# Substitutions in a nanobody modelled against the dehydratase FabZ

The target was 3-hydroxyacyl-[acyl-carrier-protein] dehydratase FabZ, an enzyme of bacterial fatty acid synthesis, from Planctomycetaceae. The sequence used may represent a single domain.

Target sequence: MDQEQIKECIPHRDPFLWIDEVLELSENNIHATTYINPDLPVFQGHYPDFPIMPGVLQIEMALQAGAILISRKHALEADKVPVATRINNVKFKHMVRPGDTANVYVEVTERLKDTFYMTGKIVVDGQTCTRLDFAATATDSPG

Starting nanobody (VHH): QVQLQESGGGLVQAGGSLRLSCAASGNTFGVYPDGWYRQAPGKEREFVAAILERILGVYADSVKGRFTISRDNAKNTVYLQMNSLKPEDTAVYYCASLLEGYWGQGTQVTVSS

Predicted starting complex, target first:
Amino acid sequence: MDQEQIKECIPHRDPFLWIDEVLELSENNIHATTYINPDLPVFQGHYPDFPIMPGVLQIEMALQAGAILISRKHALEADKVPVATRINNVKFKHMVRPGDTANVYVEVTERLKDTFYMTGKIVVDGQTCTRLDFAATATDSPG
Amino acid sequence: QVQLQESGGGLVQAGGSLRLSCAASGNTFGVYPDGWYRQAPGKEREFVAAILERILGVYADSVKGRFTISRDNAKNTVYLQMNSLKPEDTAVYYCASLLEGYWGQGTQVTVSS
């Protein structure tokens, strides 16, 4: 799944669209990738002599991957999009740096009506850098 | 030019509360203040809180349950409600629009015992 297909699944657009490619997509699992571009403006301020990808942006990558999975594999009513409503149990284990390719894995662990419970992780070079639990709820498109 | 401006800092006794505000001004198209960081004397700047998807707050463990981040999208302003303040919360607090690489000038928060 390339970026044009990703844009069909979620409303996010540059510069806020983090997912570059979806490599694997099944009923309850997604594997996506994000290139951590060294030229991103965030690295000018986070941190000038020690650029690292902020943990909150890594969380956003997982949220977007989860939204793609839900949109593509878990039939939503027309005009509804998944919106994150809760984040829990965030662990930051290793830094993600400019030039890395982040592997974003999300699994749907439970669905209750329009709410999806998921686990996510960010993996670089075989090491889990960040893991979290989160929930998303299908809601009306922005408008 | 976009400027981020913090306000609401000051001196408060331990156990007290403060509310910080951060507004974007200038050519603000596409610029969204979304997070708070702090720096105590002699320490590195550390993450405090951020807001994702306009409503979802994420917090450092040291402030979770005491601080609340919120946002007024019409005013393009982000807030930090700080309750149950401790002396170790003493720092200069900075707001940020991380994706766009903008930082405020900082506001001093001093918590006395």

The site on FabZ combined loop residues such as Pro15, Phe16, Trp18 and Pro54, helical residues such as Gly45, Val56 and Ile59, and a strand running from Ala84 to Ile87. Residues were numbered sequentially along each chain, without an antibody numbering scheme.

All structures and binding outcomes described here were predicted by computer, and none was measured. Each step made one substitution in the working design, the best nanobody up to that point, and was compared with it.

## The CDR3 contacts

Step 1 introduced Leu98Lys in CDR3, where the leucine packed against the target's Pro54. Put simply, the substitution was predicted to make the nanobody hold the target less tightly. The variant could not be placed with confidence, perhaps because a charged amine was poorly suited to a nonpolar contact. Leu98 was retained.

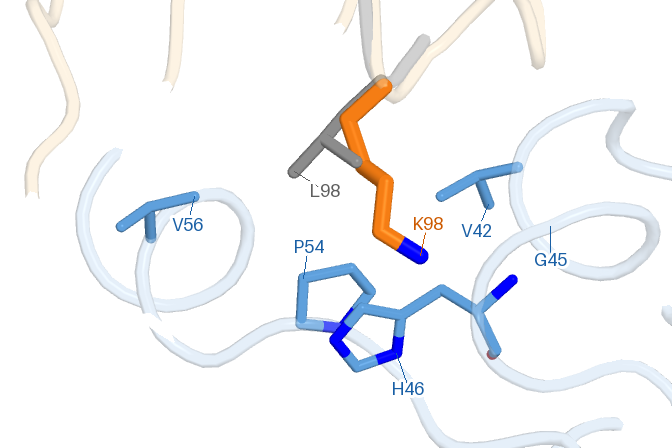
Leu98Lys overlaid on the earlier pose near target Val42, His46, Pro54 and Val56, with the old side chain gray, the new one orange and target residues blue. Dashes in these pictures mark polar contacts in a single prediction; the discussion ignores those that don't recur across predictions.

Step 2 made Gly101Asn, replacing a CDR3 glycine that only grazed the target's Pro41. With asparagine in place, the working design was outperformed in predicted binding. Asn101 packed on target Pro41 and Gln44 and hydrogen bonded to the backbone of Gly45, suggesting that its amide anchored the loop in a way glycine could not. Elsewhere, binder Glu53 met target His12, binder Leu98 met target His46, and binder Leu99 formed a backbone hydrogen bond with target Val42, while binder Trp103 left target Gly45. Asn101 was carried forward.

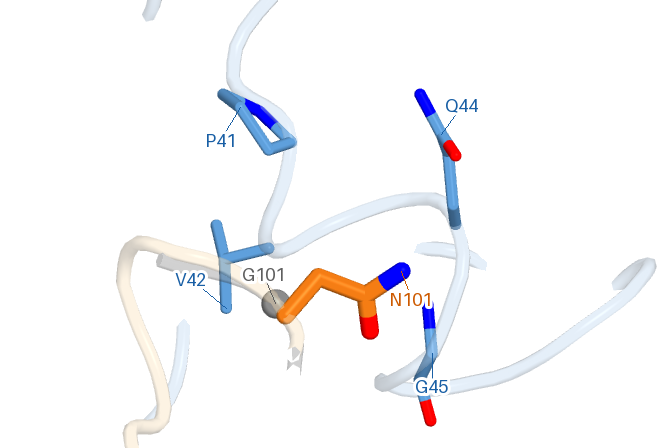
Gly101Asn beside target Pro41, Val42, Gln44 and Gly45.

Step 3 tested Leu99Tyr. Besides its backbone bond to target Val42, this CDR3 leucine rested on the target's Pro15, Phe16 and Trp18. Swapping in tyrosine gave a weaker binder in the model. Tyr99 kept Pro15 and Trp18 and reached target Leu40, but lost Phe16 and the hydrogen bond, and binder Glu53 parted from target His12. The ring may have been too bulky to seat properly in this patch, and the substitution was dropped.

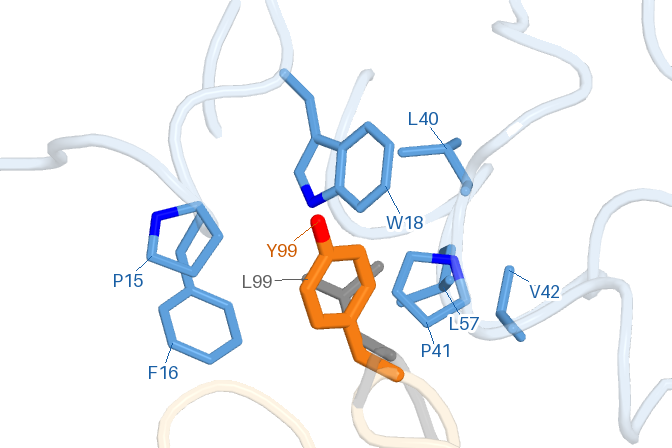
Leu99Tyr among target Pro15, Phe16, Trp18, Leu40 and Val42.

Step 4 tried Leu99Val at the same leucine, with the same target neighbours. The substitution made the nanobody grip more tightly, according to the prediction. Val99 preserved the packing on target Pro15, Phe16 and Trp18 and added Leu57. Like tyrosine, it lacked the backbone bond to Val42, so the difference between them probably lay in the closer fit of a compact hydrophobic side chain. Val99 joined Asn101 in the working design.

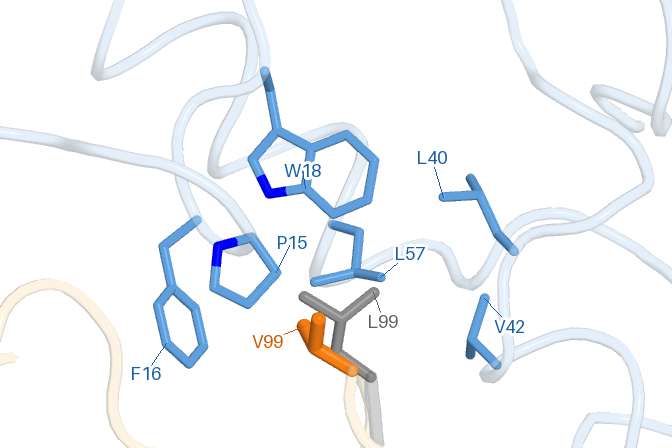
Leu99Val among target Pro15, Phe16, Trp18 and Leu57.

## Positions across the binding loops

Step 5 made Val58Ile in CDR2, where the valine lightly brushed the target's Ile59 and Ile87. The working design was roughly matched in computed binding. Ile58 packed on target Ile87, but the extra methyl group apparently added little at the margin of the interface. Val58 stayed.

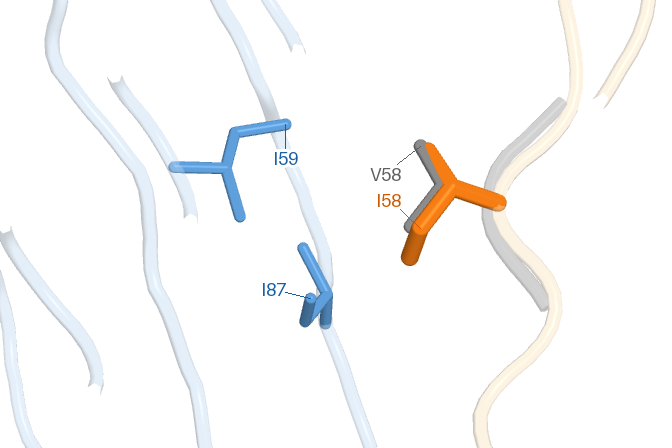
Val58Ile next to target Ile59 and Ile87.

Step 6 introduced Arg54Ser at a CDR2 position with no persistent target contact. With serine, the nanobody ended up a weaker predicted binder. Ser54 made no lasting contact either, so the contacts left the decline unexplained. Arg54 was kept.

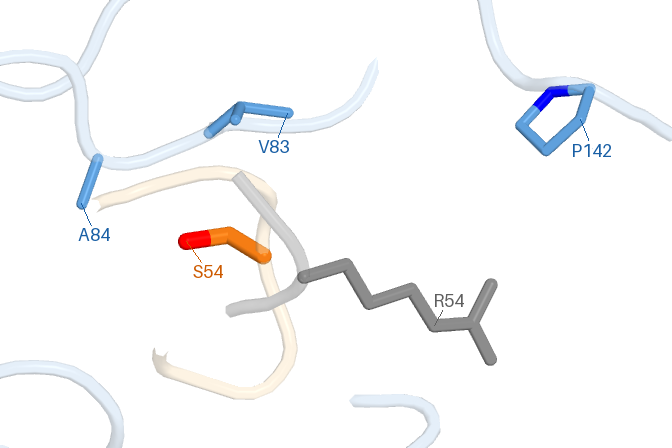
Arg54Ser in the vicinity of target Val83, Ala84 and Pro142.

Step 7 returned to CDR3 with Leu98Trp. By then the leucine lay against target Val42, His46, Pro54 and Leu57. In short, tryptophan was expected to make the nanobody bind far less tightly. No reliable pose emerged, and a likely reason was that the indole, although hydrophobic, was too large for the space among these residues. The leucine remained.

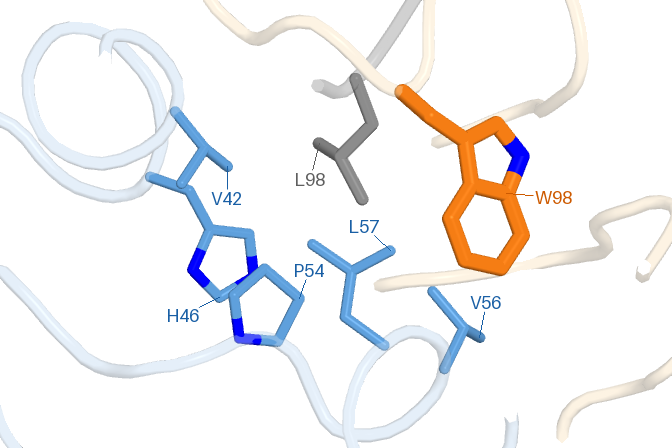
Leu98Trp overlaid on the earlier pose with target Val42, His46, Pro54 and Leu57.

Step 8 tested Gly30Ser in CDR1, where the glycine made only glancing contact with the target's Phe16. The variant was about level with the working design in predicted binding. Ser30 found no stable partner on the target, consistent with a peripheral position where a small polar group mattered little. The substitution was not adopted.

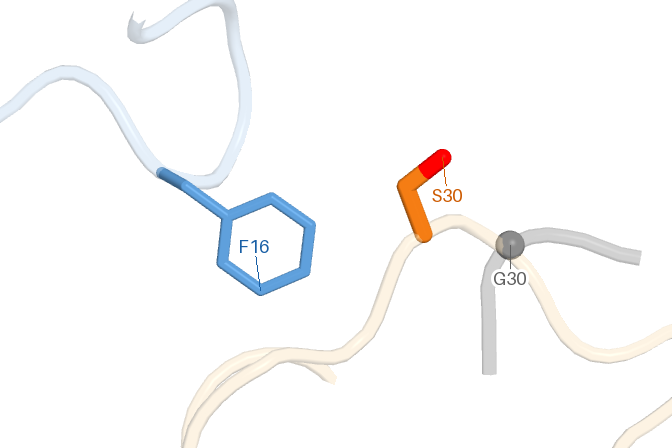
Gly30Ser near target Phe16.

## CDR2 against the target's strand and helix

Step 9 made Leu56Lys, replacing a leucine that packed along the target strand at Ala84, Thr85 and Ile87. Lysine left the nanobody a far weaker binder in the model. Its position on the target was uncertain, possibly because the charge would have been shielded from water against a largely nonpolar surface. The substitution was discarded.

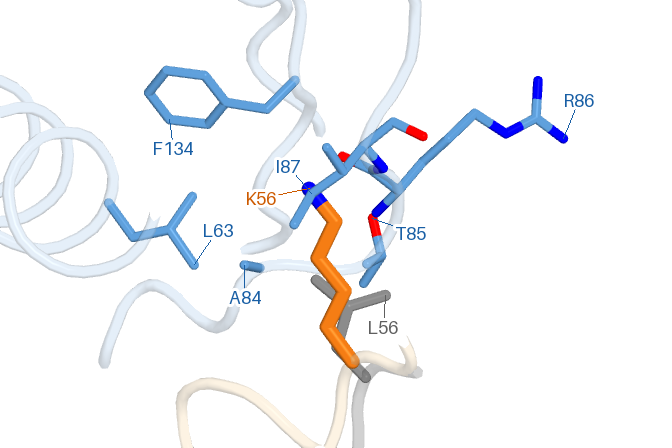
Leu56Lys overlaid on the earlier pose with target Leu63, Ala84, Thr85 and Ile87.

Step 10 shortened the same strand-facing leucine with Leu56Val. The nanobody was predicted to hold the target much as before. Val56 had no consistent target contact, while binder Val58 now packed on target Ile59. Either the strand contact contributed little or the neighbouring gain offset its loss, which suggested that lysine had done more harm than merely removing packing. Leu56 stayed in the working design.

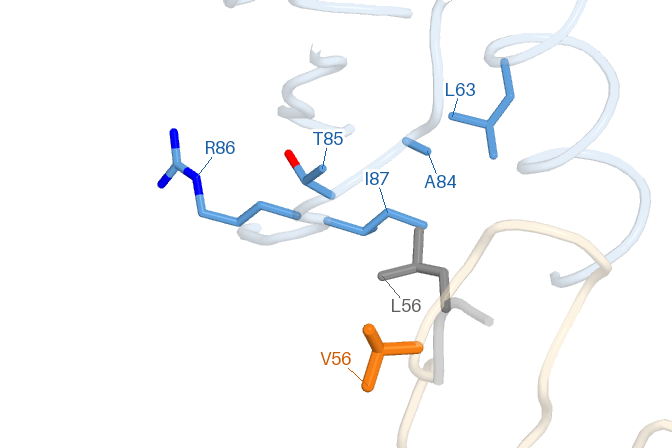
Leu56Val facing target Ala84, Thr85 and Ile87.

Step 11 introduced Leu52Arg, at a leucine resting on Ile59 in a target helix. Here the working design remained by far the better binder in the prediction. The variant had no dependable pose. Although the target's acidic Glu60 lay nearby, a long, charged side chain was probably a poor replacement on this aliphatic surface. Leu52 was retained.

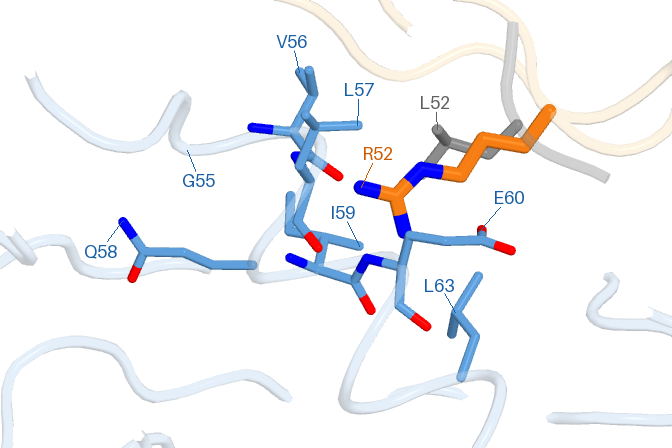
Leu52Arg overlaid on the earlier pose with target Val56, Ile59, Glu60 and Leu63.

Step 12 tried Leu56Phe, enlarging the residue that lay on target Ala84, Thr85 and Ile87. Swapping in phenylalanine produced a weaker modelled binder. Phe56 kept these contacts and added target Arg86, so lost packing could not account for the result. The rigid ring may have fitted less comfortably than either leucine or valine, and it was not carried forward.

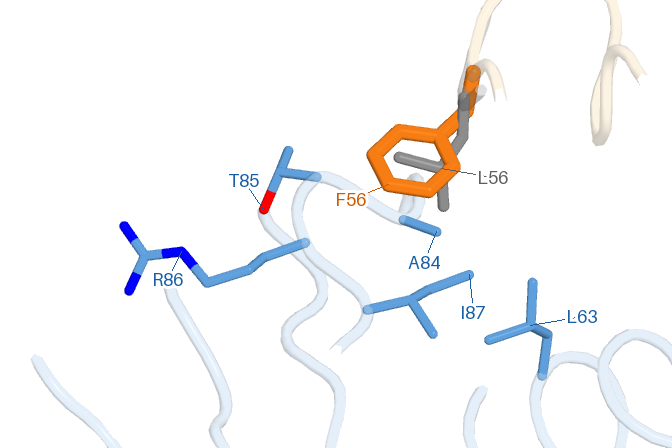
Leu56Phe along target Ala84, Thr85, Arg86 and Ile87.

Step 13 made Val58Glu, at the valine that skimmed target Ile59 and Ile87. Put simply, glutamate loosened predicted binding greatly. No pose could be assigned with confidence. Since isoleucine had been tolerated here, the likely cost was a carboxylate placed beside hydrophobic side chains, which even a light contact could incur. Val58 was kept.

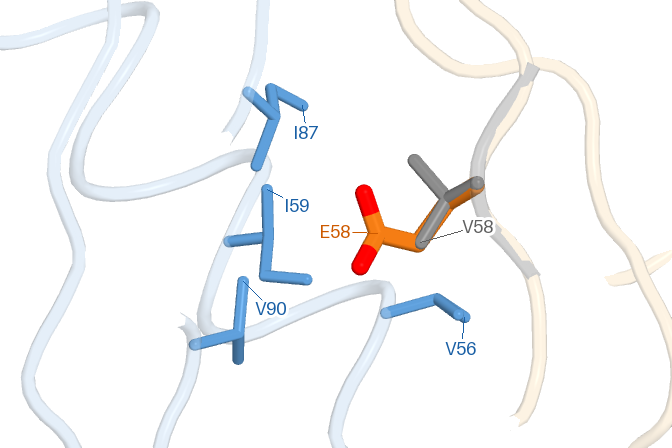
Val58Glu overlaid on the earlier pose with target Val56, Ile59 and Ile87.

## CDR3 and CDR1 at the target's loops and helices

Step 14 tested Leu98Ile, exchanging the leucine on target Val42, His46, Pro54 and Leu57 for its isomer. The working design stayed ahead in computed binding. Ile98 kept Pro54 and Leu57 but lost Val42 and His46. Binder Tyr37 took up target His46, and binder Asn101 gained packing on target Val42 and a hydrogen bond to the Pro41 backbone, while binder Leu56 lost target Thr85. Together with the lysine and tryptophan results, this suggested that leucine's shape mattered as well as its hydrophobicity, and Leu98 remained.

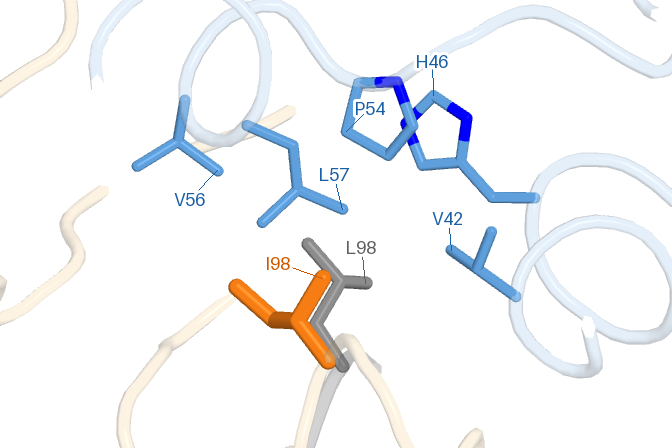
Leu98Ile among target Val42, His46, Pro54 and Leu57.

Step 15 introduced Pro33Gly in CDR1, where the proline had no sustained contact with the target. With glycine, the nanobody ended up a stronger predicted binder. Gly33 itself only brushed target Val56, but binder Tyr32 now packed on target His12 and Phe16, and binder Tyr37 on target His46. Contacts of binder Phe47 with target Val56 and binder Leu98 with target Val42 were lost. Removing the proline ring may have freed the backbone to bring Tyr32 onto the target. Gly33 entered the working design.

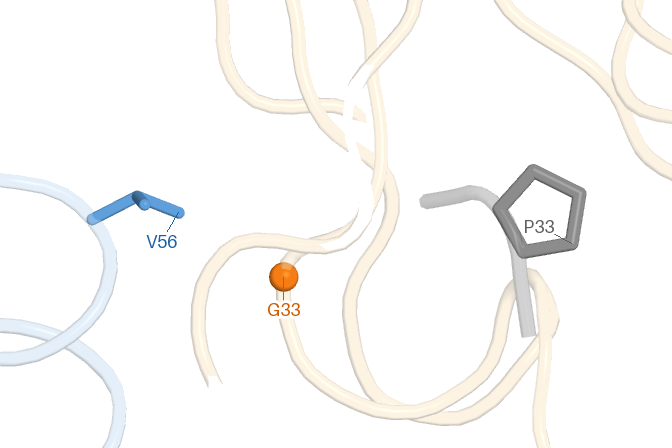
Pro33Gly near target Val56, with the earlier binder overlaid on the new pose.

Step 16 made Asn101Val, replacing the asparagine that packed on target Pro41 and Gln44 and hydrogen bonded to the Gly45 backbone. The substitution was predicted to make the nanobody hold far less tightly. The variant could not be positioned reliably. Valine had no side-chain group to make that bond, and its branching may also have disfavored a backbone shape open to glycine and asparagine. Asn101 was retained.

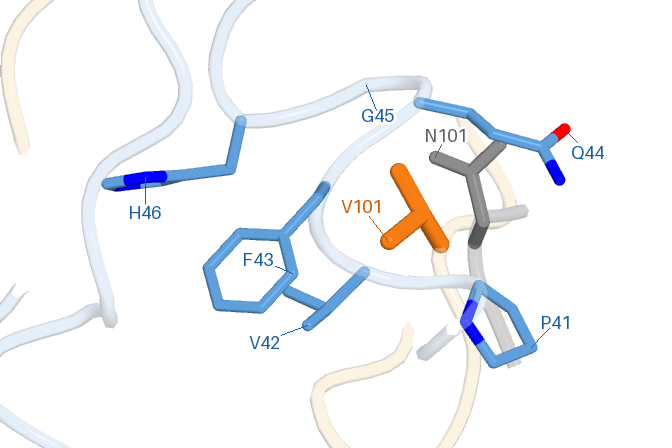
Asn101Val overlaid on the earlier pose with target Pro41, Gln44 and Gly45.

## The assembled interface

The best design overall carried Pro33Gly, Leu99Val and Gly101Asn. Its predicted binding was far better than that of the starting nanobody, although the modelled interface was only moderately confident.

Final nanobody: QVQLQESGGGLVQAGGSLRLSCAASGNTFGVYGDGWYRQAPGKEREFVAAILERILGVYADSVKGRFTISRDNAKNTVYLQMNSLKPEDTAVYYCASLVENYWGQGTQVTVSS

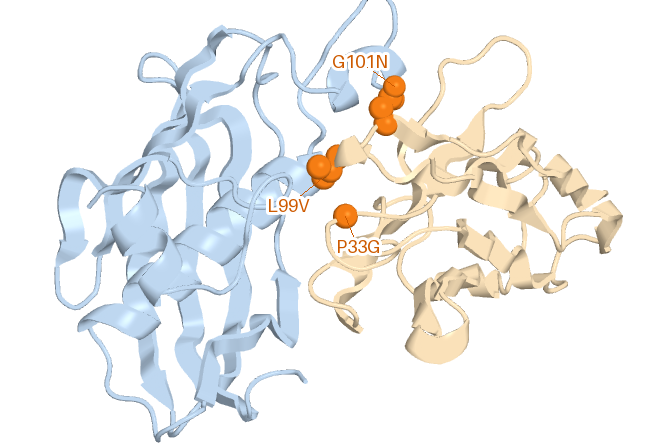
The whole final complex, with the target pale blue, the binder pale orange and side chains that differ from the start as orange spheres.

## What FabZ asked of a binder

The predictions favored well-fitted aliphatic side chains with a polar anchor beside them. In CDR3, this meant leucine at position 98 on target Pro54, compact valine at 99 against target Pro15, Phe16 and Leu57, and asparagine at 101 bonding to the target's Gly45 backbone. In CDR1, they favored glycine at 33, which accompanied the packing of binder Tyr32 on target His12 and Phe16.

In CDR2, they favored keeping Leu52 on target Val56, Ile59 and Leu63, leucine or valine at 56 facing the strand, and valine or isoleucine at 58. Arginine was preferred to serine at 54 for no evident reason. Binder Tyr37, Arg45, Ala50 and Trp103 packed on target His46, Tyr47, Val56 and Gly45, respectively, but were never varied. Nor was binder Glu53, which remained close to the like-charged target Glu60.

The predictions disfavored the charged residues tried at binder positions 52, 56, 58 and 98, the aromatic rings tried at 56, 98 and 99, isoleucine at 98 and valine at 101. On this surface, the fit and chemistry of a side chain appeared to matter more than how widely it touched the target.